# Tuning a nanobody against a sulfite reductase subunit

The starting design was a 121-residue nanobody set against a largely helical face of its target, the gamma subunit of a bacterial dissimilatory-type sulfite reductase. Every structure and binding outcome described here was computed, not measured.

Target sequence: MNGFHESQERTGDGRQTTRVVAGKEIVFDDEGFLWRPEDWTEEVGRALASESGMEVLDDARWSVIRFLREYYAYHGRAPMNRDLKAGLGMSLMDLEALFPGGIRKGARRIAGLPNPRSCT

Starting nanobody: AVQLQASGGGFVQPGGSLRLSCAASGFDNFPYLMGWFRQAPGKEREFVSSIFVVGGTTNYADSVKGRFTISRDNSKNTVYLQMNSLRAEDTATYYCAKIRFDISSGPYAYWGQGTQVTVSS

Co-folded model of the target and the binder:
């Protein structure tokens, strides 16, 4: 376990927020990323997408989300655009059309993967 | 050595079906993705479908979704592509590939020989 919580001026003050999403208490960081990827469900993913203005996750968006999660489960990191091109046949342009903010600020958040900035 | 052999192509009328197979040998347990790609004359090779080897997540190009189904038989190290409701635009050489994701060099594909699918109308 990282000792950053033990130095802990951020614990319980505003660094994290807890709210109910899809009937679950979910902890978020200050940029809206899930604190714990294991709390993610498809219903949580739908709710996060709705907050970003995507009222319905179509099949194309789901393909990206599921790819991200399975890729992460294997590699311990998110795929890059070239990995998505190789594995899904999607260009950077396709991804930007599906997810404003691209992988890092759009799809990764909705997929419930850790915030790409350094973990403390 | 990695060996991939695609088979099952042929001639079929529009609306027909074909099942492609891709047998793999010499592979081990490293995380990877198996995929189907196709190339029509005068066009670039394009993604058709993929399946993650371990978790089994499947992905499809929009143009084939609902008509094609990728599946896997772990006991035979074989990936299948069931192609239903075939159309003239599905005419292409179909290739299977193993895709490895390297952090430094990026994705790398091992390609098999292609199998021809011709949908005449």
């Amino acid at each position: 376990m990282n000792g950053f919580h033990e130095s802990q001026e951020r614990t319980g003050d505003g660094r994290q927020t807890t709210r109910v999403v899809a009937g679950k208490e979910i902890v978020f960081d200050d940029e809206g990323f899930l604190w714990r990827p294991e709390d993610w469900t498809e219903e949580v993913g739908r709710a996060l997408a709705s907050e970003s203005g995507m009222e319905v996750l179509d099949d194309a968006r789901w393909s990206v989300i599921r790819f991200l999660r399975e890729y992460y489960a294997y590699h311990g990191r998110a795929p890059m655009n070239r990995d998505l091109k190789a594995g899904l046949g999607m260009s950077l342009m396709d991804l930007e059309a599906l997810f404003p903010g691209g992988i890092r600020k759009g799809a990764r958040r909705i997929a419930g993967l850790p915030n790409p900035r350094s973990c403390t | 050595a990695v060996q991939l052999q695609a088979s099952g192509g042929g001639f079929v009328q529009p609306g027909g079906s074909l099942r492609l197979s891709c047998a793999a040998s010499g592979f081990d347990n490293f995380p990877y993705l198996m995929g189907w790609f196709r190339q029509a004359p005068g066009k670039e090779r394009e993604f058709v479908s993929s399946i993650f080897v371990v978790g089994g997540t499947t992905n499809y190009a929009d143009s084939v979704k609902g008509r094609f189904t990728i599946s896997r038989d772990n006991s035979k190290n074989t990936v299948y592509l069931q192609m239903n409701s075939l159309r003239a635009e599905d005419t292409a050489t179909y290739y299977c590939a193993k895709i490895r994701f390297d952090i430094s060099s990026g994705p790398y594909a091992y390609w098999g020989q292609g199998t021809q699918v011709t949908v005449s109308s």

Residues are numbered sequentially along each chain, without an antibody numbering scheme. Of the nanobody's three binding loops, CDR2 lay along a target helix, where its Phe52 rested on the target's Phe67 and Glu70, and its Gly55 and Thr57 hydrogen-bonded to that glutamate. CDR3 placed Phe101 among the target's Phe67, Tyr71, His75 and Asp83, with CDR1 and the framework adding further contacts. Each round changed the working design, meaning the best one so far.

## Round 1: Phe52→Arg

As for Phe52→Arg, the binder ended up with far worse predicted binding. The CDR2 phenylalanine had lain against the target's Phe67 and Glu70, and the variant could not be placed reliably. Arginine might seem a natural partner for glutamate, but charge apparently could not replace the fit of the ring. Phe52 stayed.

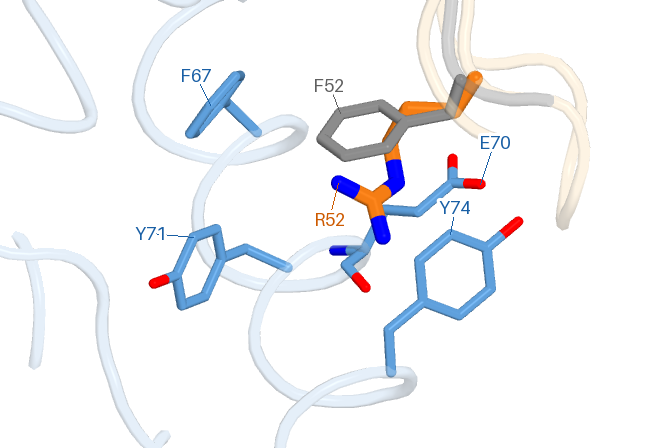
Phe52→Arg laid onto the earlier pose, with the old side chain gray, the new one orange, and target residues Phe67, Glu70, Tyr71 and Tyr74 blue. Throughout, dashed lines are the polar contacts of just the one model drawn; some don't hold up in repeat predictions, and the text doesn't count them.

## Round 2: Phe101→Met and Ser104→Asn

Carrying Phe101→Met and Ser104→Asn in CDR3, the binder was predicted to bind less readily, and no dependable pose emerged. Phe101 had nestled among the target's aromatic rings, while Ser104 only grazed the target's Arg82. Trading a flat ring for flexible methionine seemed the likelier cause, though the two mutations were not separated.

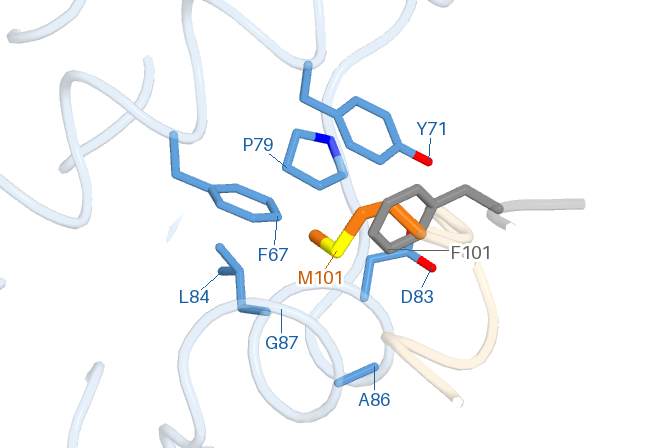
Phe101→Met laid onto the earlier pose, near target residues including Phe67, Tyr71 and Asp83.

## Round 3: Gly55→Arg

The outcome of Gly55→Arg was a large loss of predicted binding. The backbone of this CDR2 glycine had hydrogen-bonded to the target's Glu70, and the variant found no convincing position. Glycine allows backbone shapes that other residues resist, so adding a side chain may have distorted the turn.

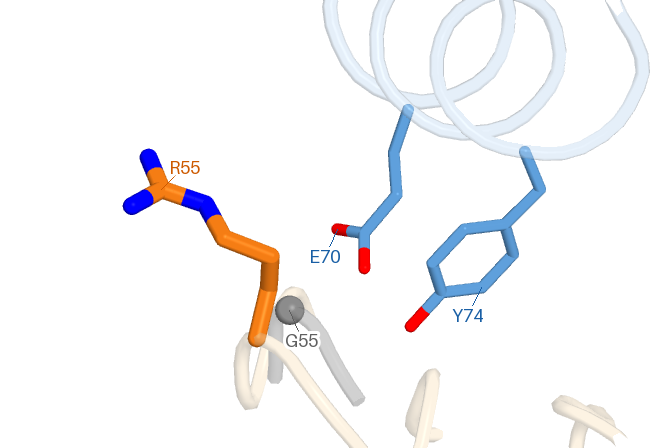
Gly55→Arg laid onto the earlier pose, beside the target's Glu70 and Tyr74.

## Round 4: Phe30→Arg and Ile103→Ser

With Phe30→Arg and Ile103→Ser, the binder ended up binding better in the prediction. Position 30 in CDR1 made no lasting contact before or after, and serine in CDR3 leaned on the target's Arg77 as isoleucine had. Both mutations made greasy positions polar, but the contacts neither explained the gain nor showed which mattered. Both entered the working design.

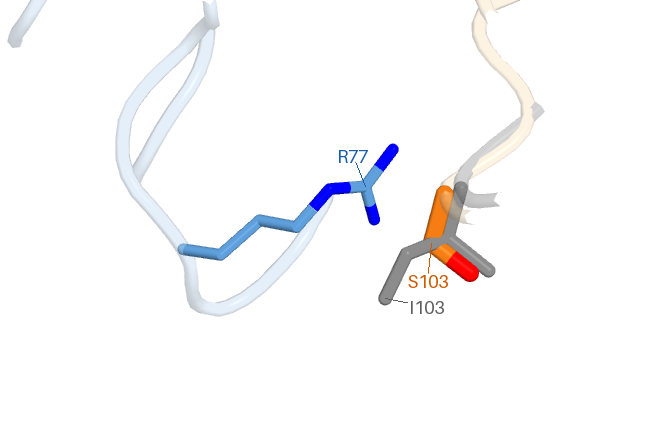
Ile103→Ser beside the target's Arg77.

## Round 5: Val54→Thr

Given Val54→Thr, the binder was now expected to bind less readily. Either residue at this CDR2 position only brushed the target's Glu70. Threonine keeps valine's branched shape while swapping a methyl for a hydroxyl, and the contacts offered no reason for the decline. Valine was kept.

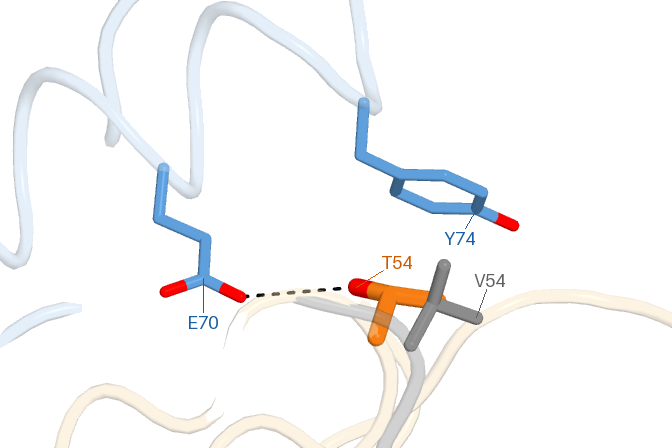
Val54→Thr near the target's Glu70 and Tyr74.

## Round 6: Tyr32→Asp

The outcome of Tyr32→Asp was a gain in predicted binding. The CDR1 tyrosine had no consistent partner, whereas aspartate hydrogen-bonded to the target's His75. A short carboxylate suits a histidine ring's hydrogen-bond donor, and the new bond plausibly outweighed the accompanying loss of contact between that histidine and the binder's Phe101. Asp32 was carried forward.

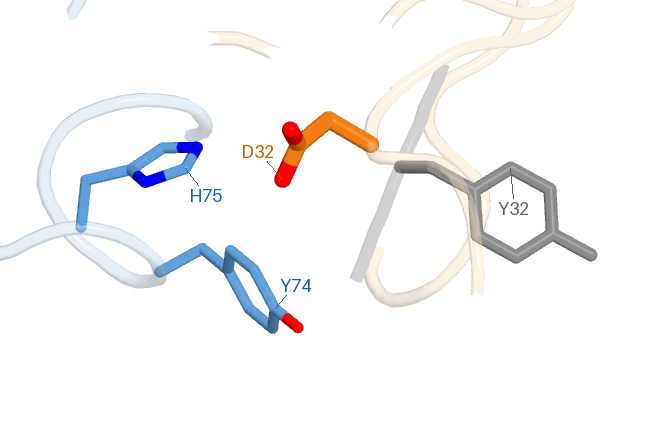
Tyr32→Asp with the target's Tyr74 and His75.

## Round 7: Phe52→Tyr and Gly55→Phe

As for Phe52→Tyr with Gly55→Phe, modelled binding ended up far worse, and the binder's placement was uncertain. Its Phe52 had been touching the target's Phe67, Glu70 and Tyr71, with its Gly55 bonded to the same glutamate. An added hydroxyl, a bulky ring in the turn, or both could have unseated CDR2.

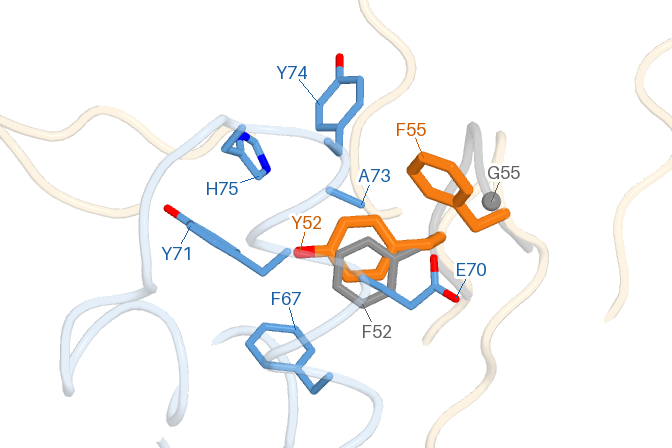
Phe52→Tyr and Gly55→Phe among target residues including Phe67, Glu70, Tyr71 and Tyr74.

## Round 8: Phe101→Tyr

Bearing Phe101→Tyr, the binder was predicted to bind far less readily. The ring still met the target's Phe67, Tyr71 and Asp83, and tyrosine added hydrogen bonds to the target backbone at Asp83 and Gly87. The binder's Asp32 also gained contact with the target's Tyr74. However, position 101 lost its backbone bond to the target's Arg77. Accommodating the hydroxyl perhaps shifted the loop at a cost the new bonds could not repay.

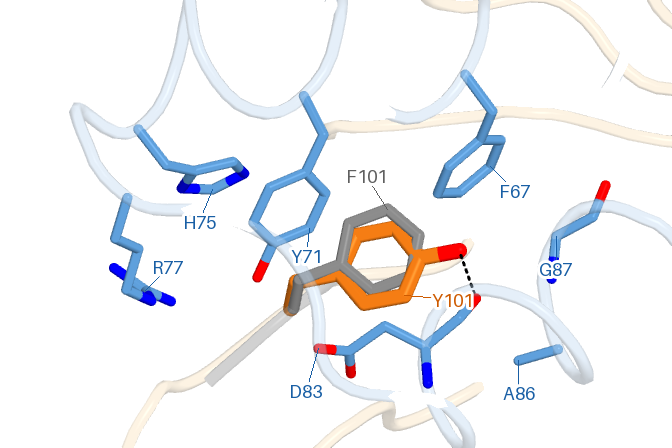
Phe101→Tyr with target residues including Phe67, Tyr71, Arg77, Asp83 and Gly87.

## Round 9: Phe101→Arg

The outcome of Phe101→Arg was a steep loss of computed binding, with no trustworthy pose to inspect. The target's Asp83 offered an opposite charge, but the phenylalanine had also sat against the target's Phe67 and Tyr71. That setting was probably too nonpolar for a long, charged side chain.

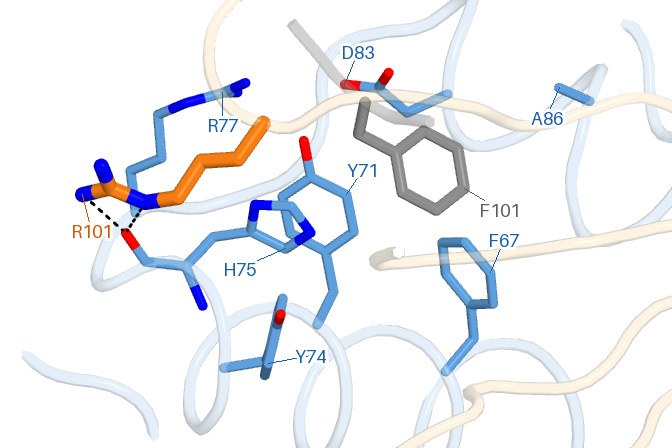
Phe101→Arg amid target residues including Phe67, Tyr71 and Asp83.

## Round 10: Thr57→Asp

With Thr57→Asp, the binder ended up with worse predicted binding. The CDR2 threonine had contacted the target's Arg66 and held the target's Glu70 through both backbone and side-chain hydrogen bonds. Aspartate still touched the glutamate but lost both bonds and the arginine contact. Replacing a hydroxyl donor with a negative charge likely turned attraction into repulsion.

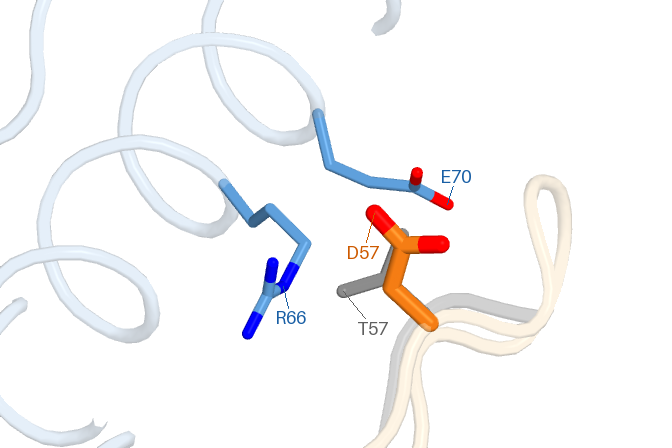
Thr57→Asp beside the target's Arg66 and Glu70.

## Round 11: Arg30→Tyr

Carrying Arg30→Tyr, the binder was expected to bind about as before. In the working design, Arg30 had by then formed a hydrogen bond to the target's Tyr74, while its replacement made no persistent contact. That bond therefore seemed to contribute little. With nothing gained, arginine stayed.

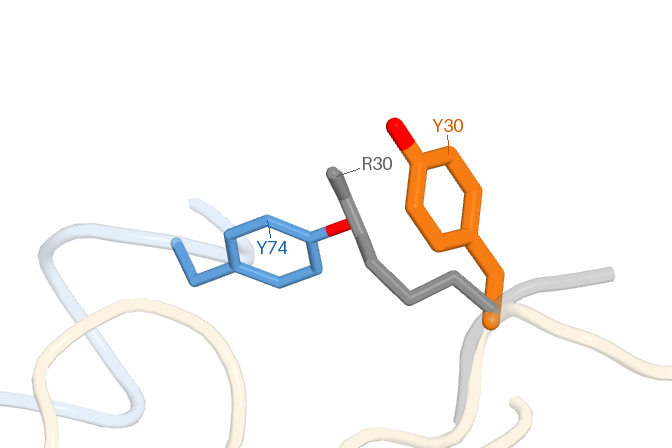
Arg30→Tyr near the target's Tyr74.

## Round 12: Gly55→His and Ser105→Tyr

The outcome of Gly55→His with Ser105→Tyr was a large predicted loss of binding. Histidine touched and hydrogen-bonded to the target's Glu70, but glycine's backbone bond was gone. Position 105 in CDR3 skimmed the target's Arg82 either way. Elsewhere, the binder's Phe101 regained the target's His75, and the binder's Leu33 left the target's Phe67. Losing glycine was the stronger suspect given round 3, although this pair could not prove it.

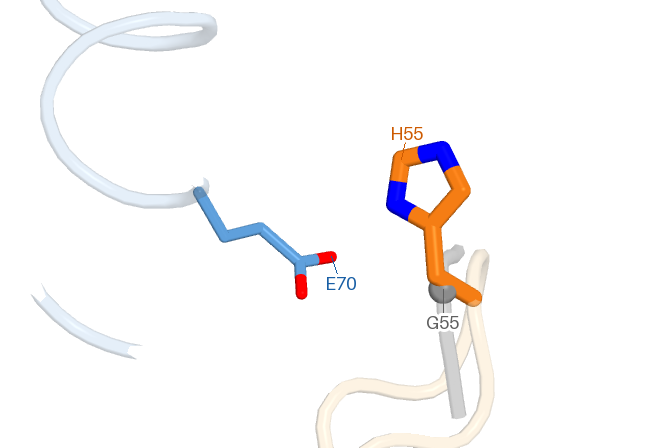
Gly55→His at the target's Glu70, with the old binder laid onto the new pose.

## Round 13: Ser103→Arg and Gly106→Pro

As for Ser103→Arg and Gly106→Pro in CDR3, predicted binding ended up worse. The new arginine kept serine's contact with the target's Arg77 but brought two positive charges together. Proline, like glycine, hardly reached the target's Arg82.

Farther away, the binder's Ser50 lost its bond to the target's Gly87, and the binder's Asn59 met the target's Ser63. The binder's Asp62 and Lys65 also approached like charges on the target, Asp59 and Arg66. Repulsion, a stiffer loop or both may have tilted the nanobody.

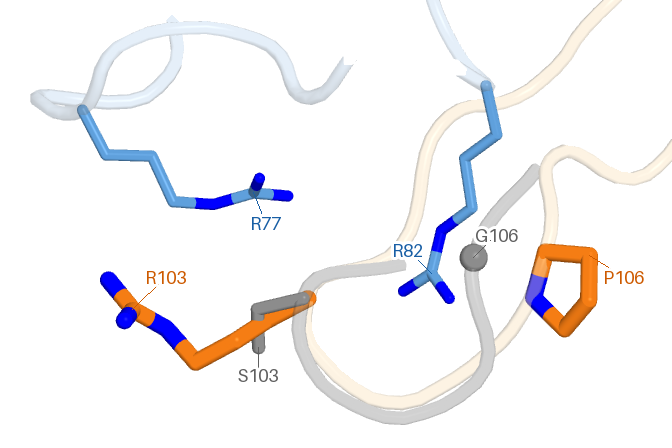
Ser103→Arg and Gly106→Pro with the target's Arg77 and Arg82.

## Round 14: Pro107→Ala

Given Pro107→Ala, the binder was now predicted to bind more readily. The CDR3 proline had rested on the target's Arg82, Asp83 and Ala86. Alanine stayed against that arginine and made backbone hydrogen bonds to both it and the aspartate. Proline lacks a backbone NH, so replacing it supplied a donor and probably let the loop settle.

The binder's Ser105 also gained a backbone bond to the target's Arg82. Binder residues Ser50 and Phe101 drew against the target's Gly87 and His75 respectively, while the binder's Leu33 lost the target's Phe67. Ala107 joined the working design.

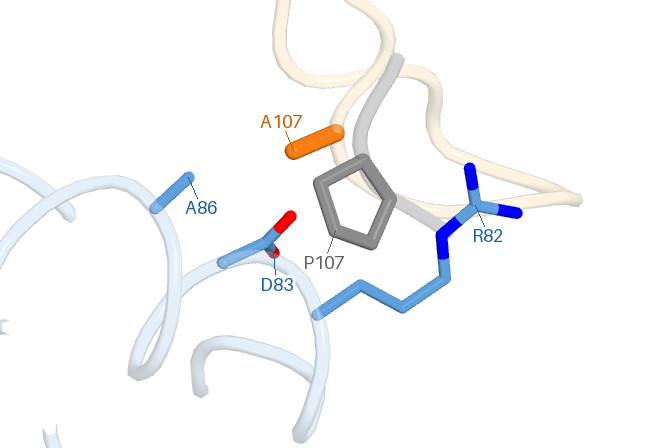
Pro107→Ala beside the target's Arg82, Asp83 and Ala86.

## Round 15: Phe101→Tyr

The outcome of Phe101→Tyr in the updated working design was a large loss of predicted binding. Phenylalanine had fitted against the target's Phe67, Tyr71, His75 and Asp83, and this time tyrosine yielded no reliable pose. The reworked CDR3 apparently made the hydroxyl no easier to accommodate.

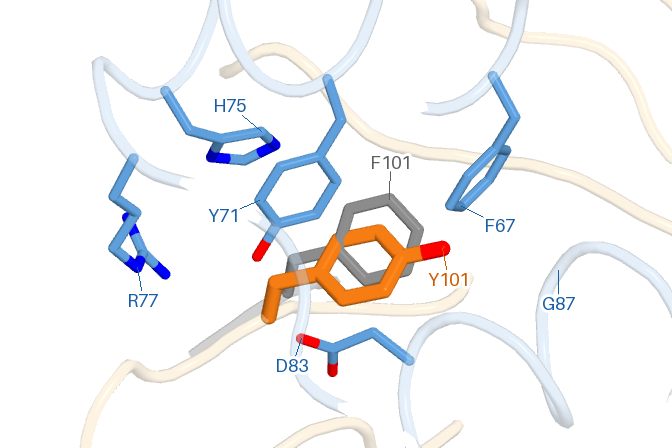
Phe101→Tyr among target residues including Phe67, Tyr71, His75 and Asp83.

## Round 16: Ser105→Lys

With Ser105→Lys, the binder ended up binding about as well as before in the prediction. Lysine preserved serine's hydrogen bond to the target's Arg82. That bond came from the binder's backbone, which probably explained why the side chain mattered so little. Serine was retained.

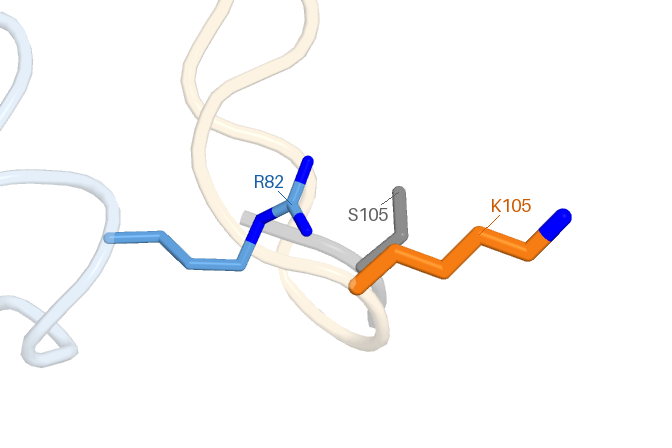
Ser105→Lys next to the target's Arg82.

## Round 17: Phe101→Val

Bearing Phe101→Val, the binder was expected to bind far less readily and could not be positioned with confidence. Valine is nonpolar but short and branched, and presumably could not span the target's Phe67, Tyr71 and His75 as the ring had. Greasiness alone did not seem enough.

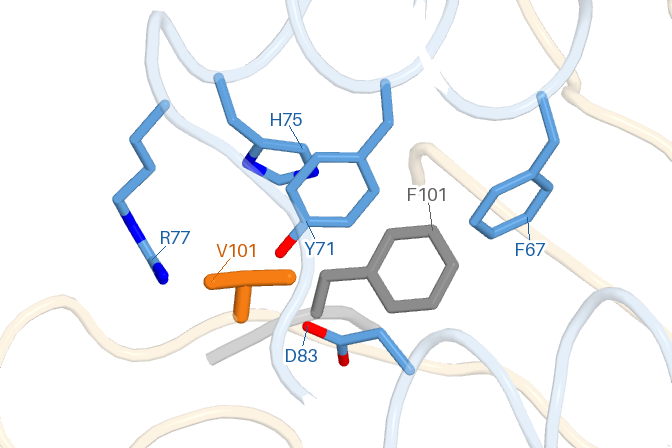
Phe101→Val with the target's Phe67, Tyr71, His75, Arg77 and Asp83.

## Round 18: Phe101→Tyr and Ser103→Ala

The outcome of Phe101→Tyr with Ser103→Ala was a sharp fall in predicted binding, leaving the pose unresolved. The binder's Ser103 had by then made only glancing contact with the target's Arg77 and Met80. Tyrosine alone had already done comparable harm at the aromatic site, so it was the probable cause, and alanine did not rescue it.

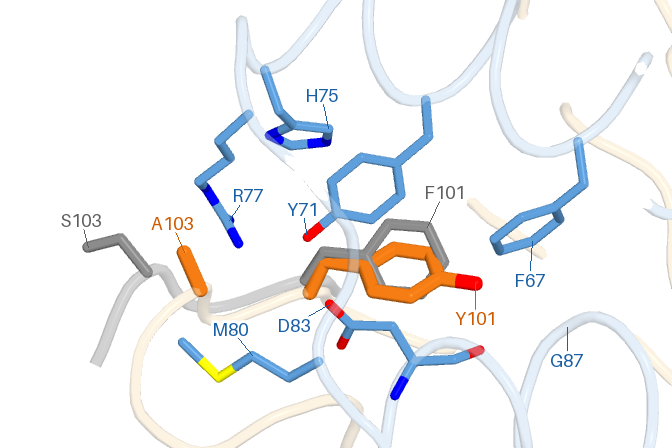
Phe101→Tyr and Ser103→Ala laid onto the earlier pose, near target residues including Phe67, Tyr71, Arg77 and Met80.

## The best design

The working design from round 14 ranked highest, combining Phe30→Arg, Tyr32→Asp, Ile103→Ser and Pro107→Ala. It was predicted to bind far better than the start, though its interface was modelled with only moderate confidence.

Final nanobody: AVQLQASGGGFVQPGGSLRLSCAASGFDNRPDLMGWFRQAPGKEREFVSSIFVVGGTTNYADSVKGRFTISRDNSKNTVYLQMNSLRAEDTATYYCAKIRFDSSSGAYAYWGQGTQVTVSS

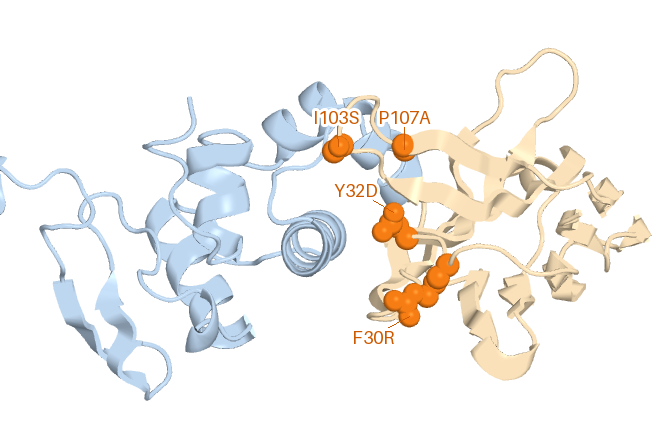
The final complex, with the target pale blue, the binder pale orange and side chains that differ from the start as orange spheres.

## What this target wanted from a binder

The predictions favored phenylalanine at binder positions 52 and 101, both against the target's Phe67 and Tyr71. Position 101 was especially selective, as no variant with tyrosine, valine, arginine or methionine kept pace. The framework's Phe47 and Ser50 added contacts around the target's Gly87, but were never varied.

Around this core, the predictions favored small residues making well-placed hydrogen bonds: the binder's Gly55 and Thr57 to the target's Glu70, its Asp32 to the target's His75, and its Ala107 backbone to the target's Arg82 and Asp83. On the binder, valine was preferred to threonine at 54, positions 30 and 105 tolerated a change, and serine at 103 was favored only as part of a pair.

The predictions argued against replacing either central phenylalanine, adding bulk at binder position 55, keeping proline at 107, or putting a negative charge beside the target's Glu70. Less certainly, they also disfavored a positive charge beside the target's Arg77.